How a small helical binder meets a sea star PDZ domain

The target is a PDZ domain-containing protein from Asteroidea, the sea stars; PDZ domains typically grip the tail ends of partner proteins in a shallow groove.

Target sequence: MEECENDPRTRTLDVTLQGGAPWGFSVKGGSEHRCPLTIARIEPGGKASQSGALQVDDIILSINSVECEAHTEAIQLVKGSPDTLQLIIQRFVGPSVHLSGC

The binder is a minibinder of 87 residues, mostly helical.

Starting binder sequence: PKLSKEEAIKLIREIIRAAKEGNEEVAEELLYYLFYYGIGMKELKEVYLELSEKEQKDFLKTLKEMEDYSIEFIGREEEFMKVIKSQ

The two are predicted to dock like this:
Amino acid sequence: MEECENDPRTRTLDVTLQGGAPWGFSVKGGSEHRCPLTIARIEPGGKASQSGALQVDDIILSINSVECEAHTEAIQLVKGSPDTLQLIIQRFVGPSVHLSGC
Amino acid sequence: PKLSKEEAIKLIREIIRAAKEGNEEVAEELLYYLFYYGIGMKELKEVYLELSEKEQKDFLKTLKEMEDYSIEFIGREEEFMKVIKSQ
């Protein structure tokens, strides 16, 4: 279990999804757009939803222990994960709610 | 929220057209709607089987190629193929 100590209004979480693709979430942003990789949708009834571990607006920091910022890189890393998908994400947990930028 | 079979056929044709025109973002949004809001998976199989062979091929190609654009669609063509090949 890992927590971020740089900003008390954010947390860094280790999330693992099981069962193979499709994983049931979408991602917007990425360095191609000068935005962080951000969870955009969570599919009702999909693996991400059933785990309860991901939320819309979570920022993806790494996929399968590989730090990534580019959306195209994220696609390739997820494609390489046939059975499990491990994510490190950053989540805002303070009173400020989600900020739209991308 | 539910599409009729006729509406689902029209939507699939729009998805194919958007993909052929290079409008991947439009194709992704319409695919998302089809799979999550439009019609159940069993009914989608029935709709797919009513398409011409060319439309079937084009739809599957579109669904597979969407994996290169959208994380949400990685594995989706394979999952759909299992549904098609079931009884």

How does this starting design sit? Its loop residue Ile71 lies against the target's Phe25, Val27, Ala74, Ile75 and Val78, a nonpolar patch shared by a strand and a helix. Beside it, the binder's Glu72 pairs its charge with the target's Arg41, as does Glu28 from helix 2. On that same helix, Tyr32 rests on Arg41, and Tyr36 hydrogen-bonds to the target's Glu43. Asp68, on helix 4, forms a salt bridge with the target's Lys79, while Arg76, on helix 5, touches Pro22 and pairs with Glu43. Every structure here is modelled, and every effect on binding comes from a computed interface score, not from an experiment. Each variant is compared with the parent sequence, the best design so far, and its swaps are kept only if predicted binding improves.

1. What happens when two contact residues become larger aromatics, p.Tyr32Trp + p.Asp68Tyr? In the parent sequence, Tyr32 rests on the target's Arg41 and Asp68 holds Lys79 by a salt bridge. Predicted affinity decreases, so the parent sequence stands. Trp32 still covers Arg41, and Tyr68 lies against Lys79, whose charge is now met by the binder's neighbouring Glu67. With so much contact kept, the contacts do not explain the loss.

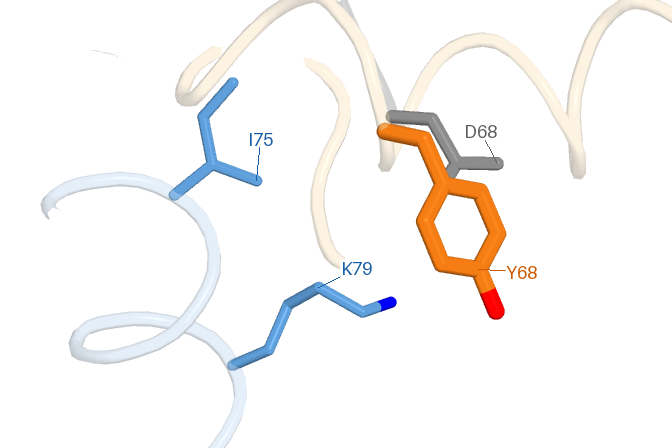
Close-up of p.Asp68Tyr near the target's Ile75 and Lys79, with the old side chain in gray, the new one in orange and the target's residues in blue. These views use one predicted model apiece and draw its polar contacts as dashes; the description keeps to bonds found in a majority of the models.

2. Can the end of helix 4 give up both of its acids, in p.Glu67Tyr + p.Asp68His? Glu67 only grazes the target's Ile75 and Lys79, while Asp68 makes the salt bridge with Lys79. Predicted binding is much weaker. Tyr67 now lies against Lys79, but His68 has slipped to the margin and the salt bridge is gone. Losing negative charge beside a lysine may contribute, though the paired swaps leave that unsettled.

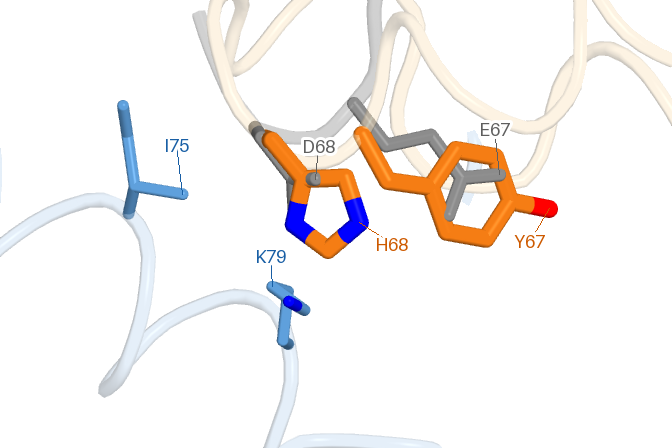
Close-up of p.Glu67Tyr and p.Asp68His near the target's Ile75 and Lys79.

3. Suppose helix 2 gains a positive charge while helix 5 loses one: p.Tyr32Lys + p.Arg76Phe. Tyr32 covers the target's Arg41; Arg76 touches Pro22 and pairs with Glu43. This variant is expected to reduce affinity. Lys32 finds no lasting contact, and Phe76 keeps only Pro22. Glu28 also loses its salt bridge with Arg41, and Glu72 its backbone hydrogen bond and side-chain contact with Phe25. One plausible reason is that a lysine is poorly placed near an arginine of like charge.

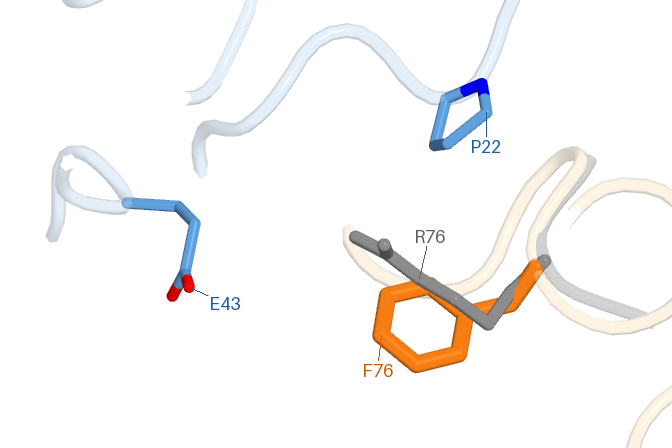
Close-up of p.Arg76Phe near the target's Pro22 and Glu43.

4. What if position 76 takes a flexible, uncharged side chain instead, alongside a change away from the interface, p.Leu49Phe + p.Arg76Met? Leu49, on helix 3, has no lasting contact with the target; Arg76 has Pro22 and the salt bridge with Glu43. Predicted affinity increases, and both swaps join the parent sequence. Met76 stays on Pro22 without the salt bridge, Tyr32 now reaches Glu43 as well, and Ile74 adds Ile75 to its contacts, though the backbone hydrogen bond between Glu72 and Phe25 is lost. A nonpolar methionine probably suits a proline, but Phe49 may matter too, and nothing here separates them.

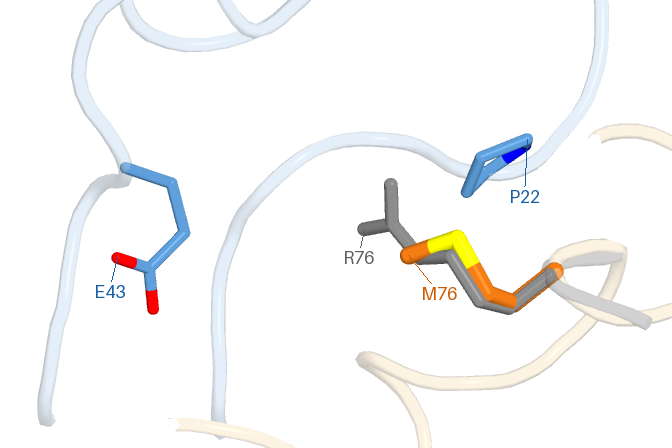
Close-up of p.Arg76Met near the target's Pro22 and Glu43.

5. Does Tyr36 need its ring? In p.Tyr36Asn + p.Glu67Asp, a helix 2 tyrosine resting on the target's Glu43 becomes a small amide, and Glu67, at the fringe near Ile75 and Lys79, is shortened. Predicted binding is far weaker. Asn36 merely brushes Glu43 and Pro44, Asp67 stays as marginal as Glu67 was, and Tyr32 loses its touch on Glu43. Glu72 does regain its backbone hydrogen bond with Phe25. The likeliest reason is that asparagine is too small to replace the tyrosine's contact.

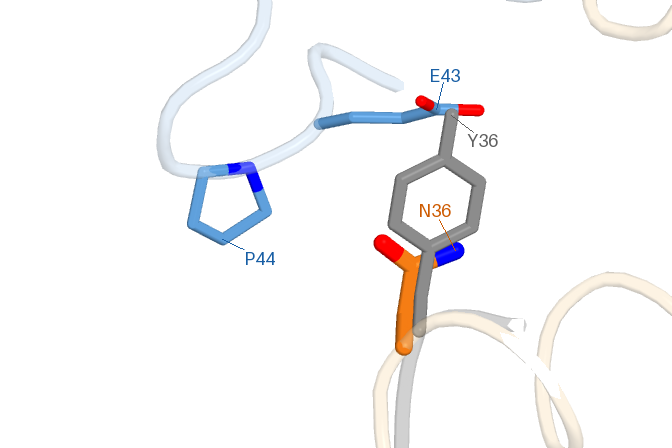
Close-up of p.Tyr36Asn near the target's Glu43 and Pro44.

6. Could an arginine at position 32 exploit the target's Glu43? The variant is p.Tyr32Arg + p.Glu67Leu; Tyr32 touches both Arg41 and Glu43, and Glu67 sits at the edge by Ile75 and Lys79. Predicted affinity drops steeply. Arg32 does pair with Glu43, Leu67 settles on Lys79, and the binder's Tyr37 gains a hydrogen bond to Glu43 and contact with Pro44. Yet Glu28 and Glu72 both lose their salt bridges with Arg41. Placing a second arginine beside Arg41 probably costs more than the new pairing returns.

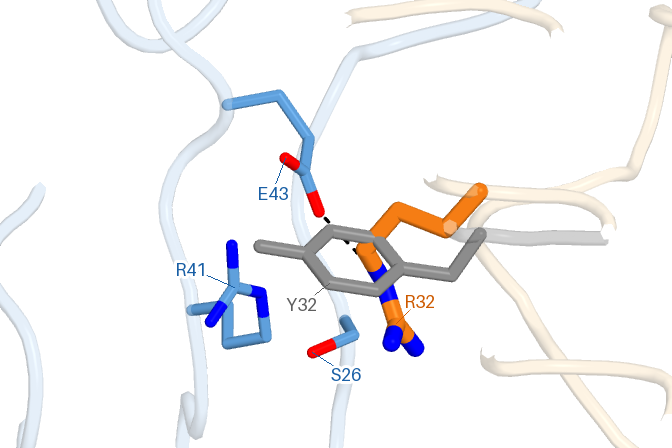
Close-up of p.Tyr32Arg near the target's Ser26, Arg41 and Glu43.

7. And if position 32 is simply cut back, while its neighbour's acid is shortened, p.Glu29Asp + p.Tyr32Ala? Both are on helix 2: Glu29 just skims the target's Arg41, and Tyr32 covers Arg41 and Glu43. This variant is expected to enhance affinity, and both swaps are carried forward. Asp29 forms a salt bridge with Arg41 as Glu28 gives its own up, Ala32 has only slight contact, and Tyr37 now hydrogen-bonds to Glu43 and touches Pro44. Perhaps a small, neutral residue at 32 leaves room for these partners, though the two swaps are not tested apart.

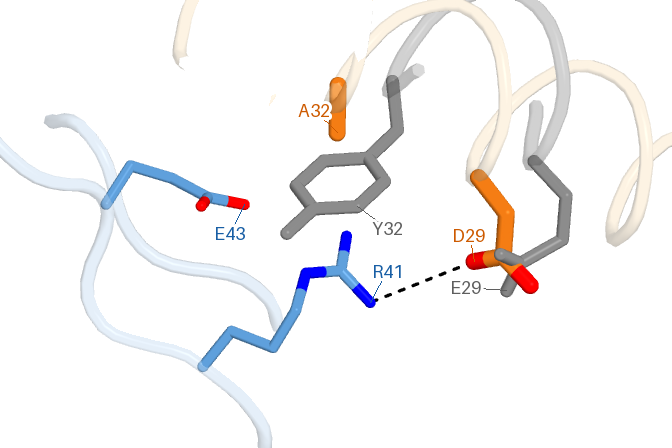
Close-up of p.Glu29Asp and p.Tyr32Ala near the target's Arg41 and Glu43.

8. Glu43 is acidic, so might a lysine serve better than Tyr36? Here p.Tyr36Lys comes with p.Gly75Tyr; Tyr36 rests on Glu43, and Gly75, in the loop before helix 5, lies at the margin by Ala21 and Pro22. Predicted binding is much weaker. The model settles on no reliable placement, so no new contacts can be read. Opposite charge alone evidently does not rescue the pair, and a bulky side chain in place of glycine may crowd the loop.

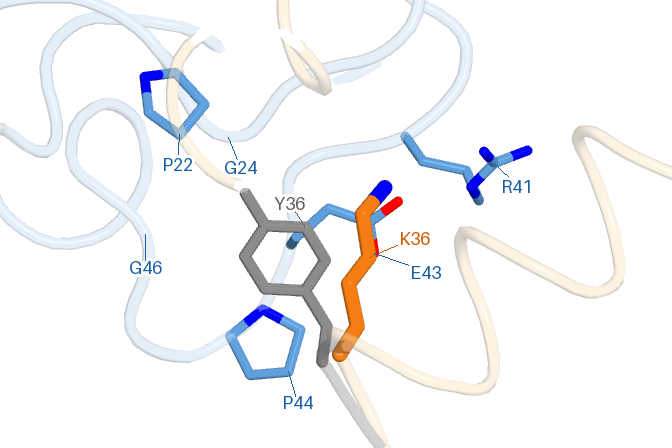
Close-up of p.Tyr36Lys, laid onto the earlier design's pose, near the target's Pro22, Gly24, Arg41, Glu43, Pro44 and Gly46.

9. What if the ring at 36 stays and only its hydroxyl goes? That is p.Tyr36Phe, joined by p.Gly75Leu, with the same starting contacts: Tyr36 on Glu43, Gly75 near Ala21 and Pro22. Again, a large fall in affinity is predicted. No dependable pose emerges here either. Phenylalanine lacks the polar group that could suit an acid such as Glu43, but the added bulk at 75 is an equal suspect.

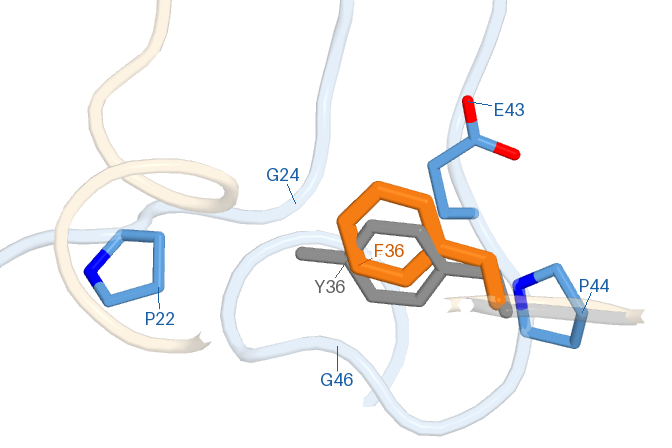
Close-up of p.Tyr36Phe, laid onto the earlier design's pose, near the target's Pro22, Gly24, Glu43, Pro44 and Gly46.

10. Can the charge at position 72 be reversed? In p.Glu72Arg + p.Met76Arg, loop residue Glu72 gives up a salt bridge with the target's Arg41 and contacts with Phe25, Ser26 and Glu43, while Met76 sits on Pro22. The variant is predicted to bind far more weakly. Arg72 pairs with Glu43 but brings like charge up to Arg41, Arg76 remains on Pro22, and Asp29 loses its salt bridge. Repulsion around Arg41 is a likely cause.

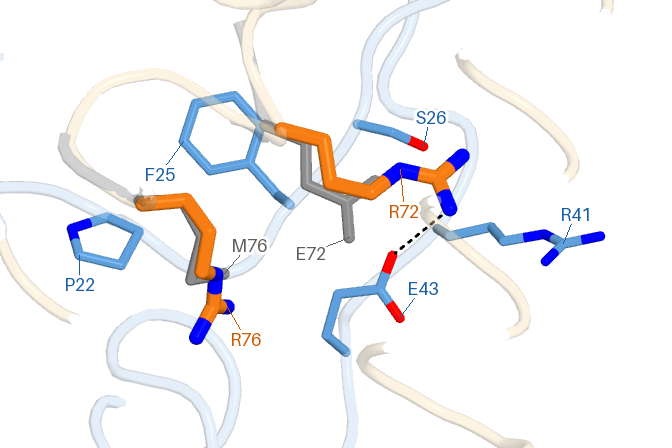
Close-up of p.Glu72Arg and p.Met76Arg near the target's Pro22, Phe25, Ser26, Arg41 and Glu43.

11. How does a nonpolar residue fare opposite Lys79? The variant is p.Asp68Val + p.Gly75Phe, removing the salt bridge of Asp68 and filling the glycine position near Ala21 and Pro22. Predicted affinity decreases greatly. With no trustworthy pose, the replacement contacts are unknown. Either the lost charge or the bulky ring at 75 could be responsible, and this pair alone cannot say which.

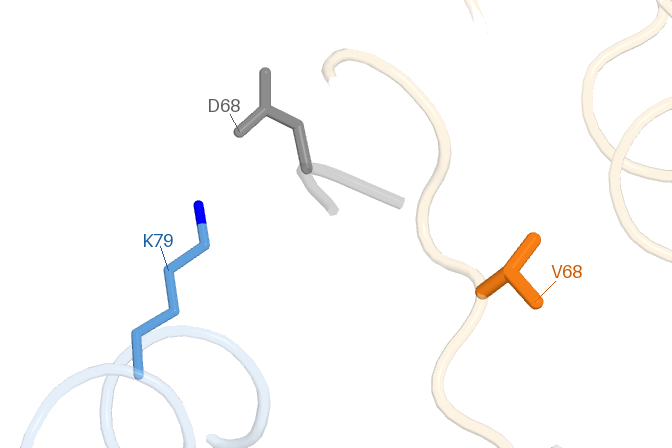
Close-up of p.Asp68Val, laid onto the earlier design's pose, near the target's Lys79.

12. Is the charge on Asp68 essential, or will a polar group do? In p.Glu67Tyr + p.Asp68Asn, the acid that pairs with Lys79 becomes its neutral amide, and marginal Glu67 becomes tyrosine. Predicted affinity is essentially unchanged, so the parent sequence stays. Asn68 hydrogen-bonds to Lys79, and Tyr67 remains on the fringe near Ile75 and Lys79. Polar contact appears to be an adequate substitute for the salt bridge here.

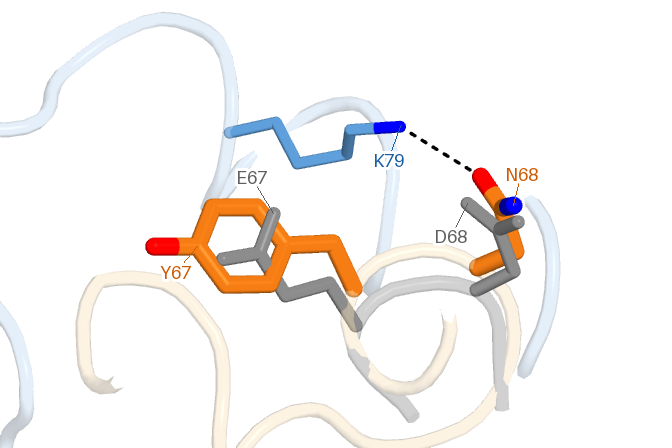
Close-up of p.Glu67Tyr and p.Asp68Asn near the target's Lys79.

13. Would two tyrosines grip the Glu43 side better? The swaps are p.Glu72Tyr + p.Met76Tyr, replacing the acid that pairs with Arg41 and the methionine on Pro22. Predicted binding is far weaker. Both tyrosines hydrogen-bond to Glu43; Tyr72 still touches Phe25 and Ser26, and Tyr76 still touches Pro22. Meanwhile Asp29 loses its salt bridge with Arg41, and Tyr37 its contacts with Glu43 and Pro44. Neutral Tyr72 cannot balance the charge of Arg41, which probably matters.

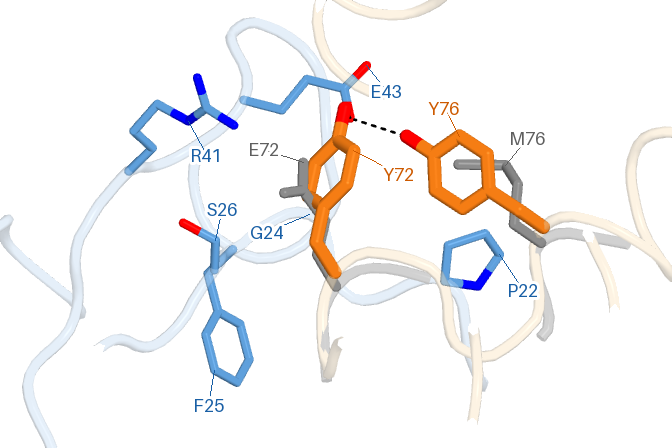
Close-up of p.Glu72Tyr and p.Met76Tyr near the target's Pro22, Gly24, Phe25, Ser26, Arg41 and Glu43.

14. What if the loop becomes more nonpolar, through p.Ile71Met + p.Glu72Phe? Ile71 fills the patch of Phe25, Val27, Ala74, Ile75 and Val78; Glu72 pairs with Arg41. A large loss of affinity is predicted. Met71 keeps every one of those contacts, and Phe72 adds Gly24 and a backbone hydrogen bond with Phe25. But the salt bridges from 72 and Asp29 to Arg41 disappear, as does Tyr37's contact with Pro44. The missing negative charge is the more visible difference, although Met71 is not cleared.

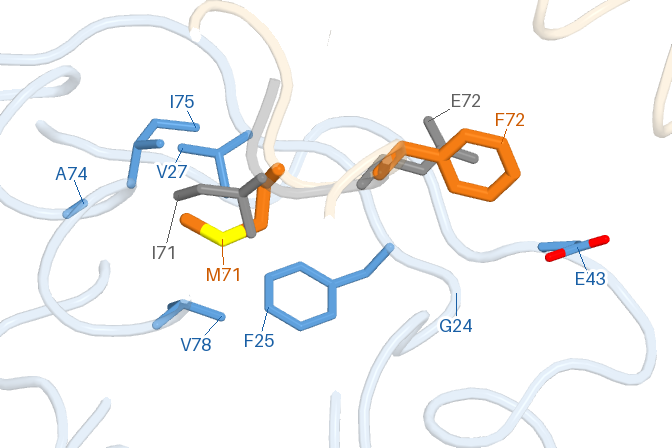
Close-up of p.Ile71Met and p.Glu72Phe near the target's Gly24, Phe25, Val27, Glu43, Ala74, Ile75 and Val78.

15. Can the nonpolar patch accept a charge? The variant p.Glu28Tyr + p.Ile71Arg puts arginine where Ile71 sits, and changes Glu28, which no longer has a lasting target contact. Predicted affinity falls heavily. The model gives no pose firm enough to show new contacts. A charged side chain is a poor match for nonpolar surroundings, which probably counts, though Tyr28 comes with it.

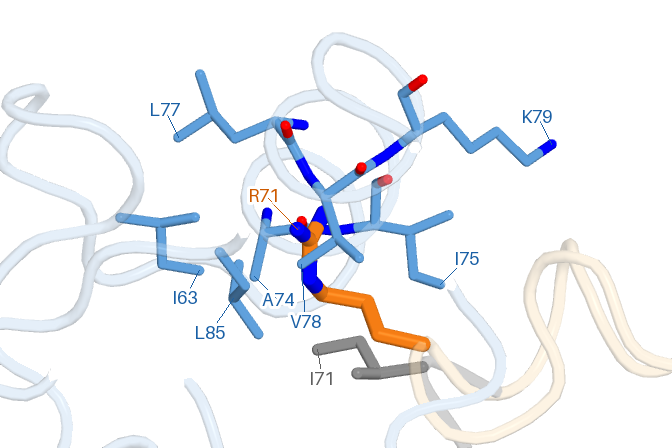
Close-up of p.Ile71Arg, laid onto the earlier design's pose, near the target's Ile63, Ala74, Ile75, Leu77, Val78, Lys79 and Leu85.

16. What remains if valine returns to position 68, this time with p.Glu28Thr? In p.Glu28Thr + p.Asp68Val, Glu28 has no lasting contact to lose, while Asp68 has its salt bridge with Lys79. Predicted affinity is about the same, and the parent sequence is kept. Thr28 also makes no lasting contact, and Val68 just grazes Ile75. The salt bridge at 68 therefore seems dispensable, which shifts suspicion for the earlier valine variant towards the bulk at Gly75.

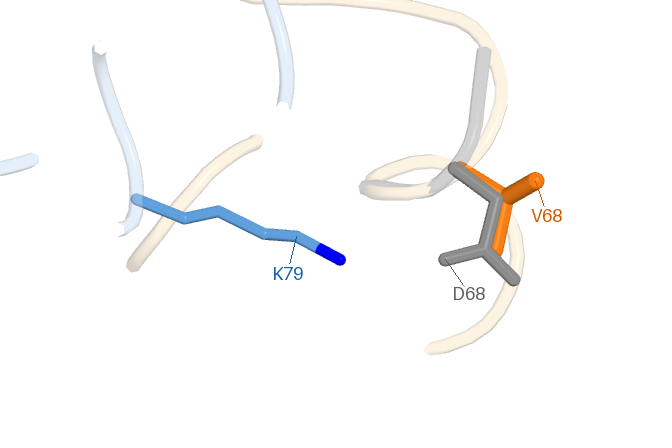
Close-up of p.Asp68Val near the target's Lys79.

The best design overall is the parent sequence as it now stands, carrying p.Glu29Asp + p.Tyr32Ala + p.Leu49Phe + p.Arg76Met. Its predicted affinity is far higher than the starting design's, and its modelled interface is confident.

Final binder sequence: PKLSKEEAIKLIREIIRAAKEGNEEVAEDLLAYLFYYGIGMKELKEVYFELSEKEQKDFLKTLKEMEDYSIEFIGMEEEFMKVIKSQ

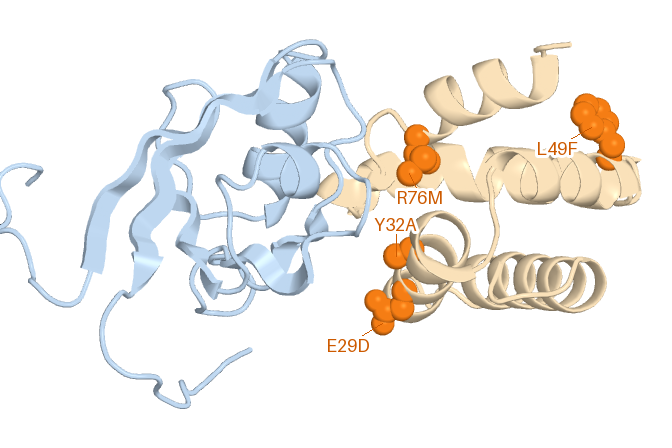
The whole final complex, with the target in pale blue, the binder in pale orange and the side chains that differ from the start as orange spheres.

What, then, does this target want from a binder? The predictions favor a nonpolar side chain at 71, set among Phe25, Val27, Ala74, Ile75 and Val78; isoleucine is the best seen, arginine fares badly, and methionine remains in doubt because of its partner swap. They favor an acid at 72 facing Arg41: arginine, tyrosine and phenylalanine all accompany large losses, each alongside another swap. Asp29 offers a second acid for Arg41, and small, neutral alanine suits 32 better than added positive charge. Tyrosine at 36 looks worth keeping beside Glu43, since asparagine, lysine and phenylalanine all come with steep declines, again never alone. At 76, methionine against Pro22 is favored over arginine, with phenylalanine, tyrosine and a return to arginine all appearing in weaker variants. Gly75 is best left without a side chain, as every bulky replacement appears in a failing pair. Position 68 is more forgiving: asparagine and valine can each hold predicted affinity level, so its salt bridge with Lys79 is useful but not required. Above all, avoid crowding Arg41 with positive charge or stripping away the acids that face it.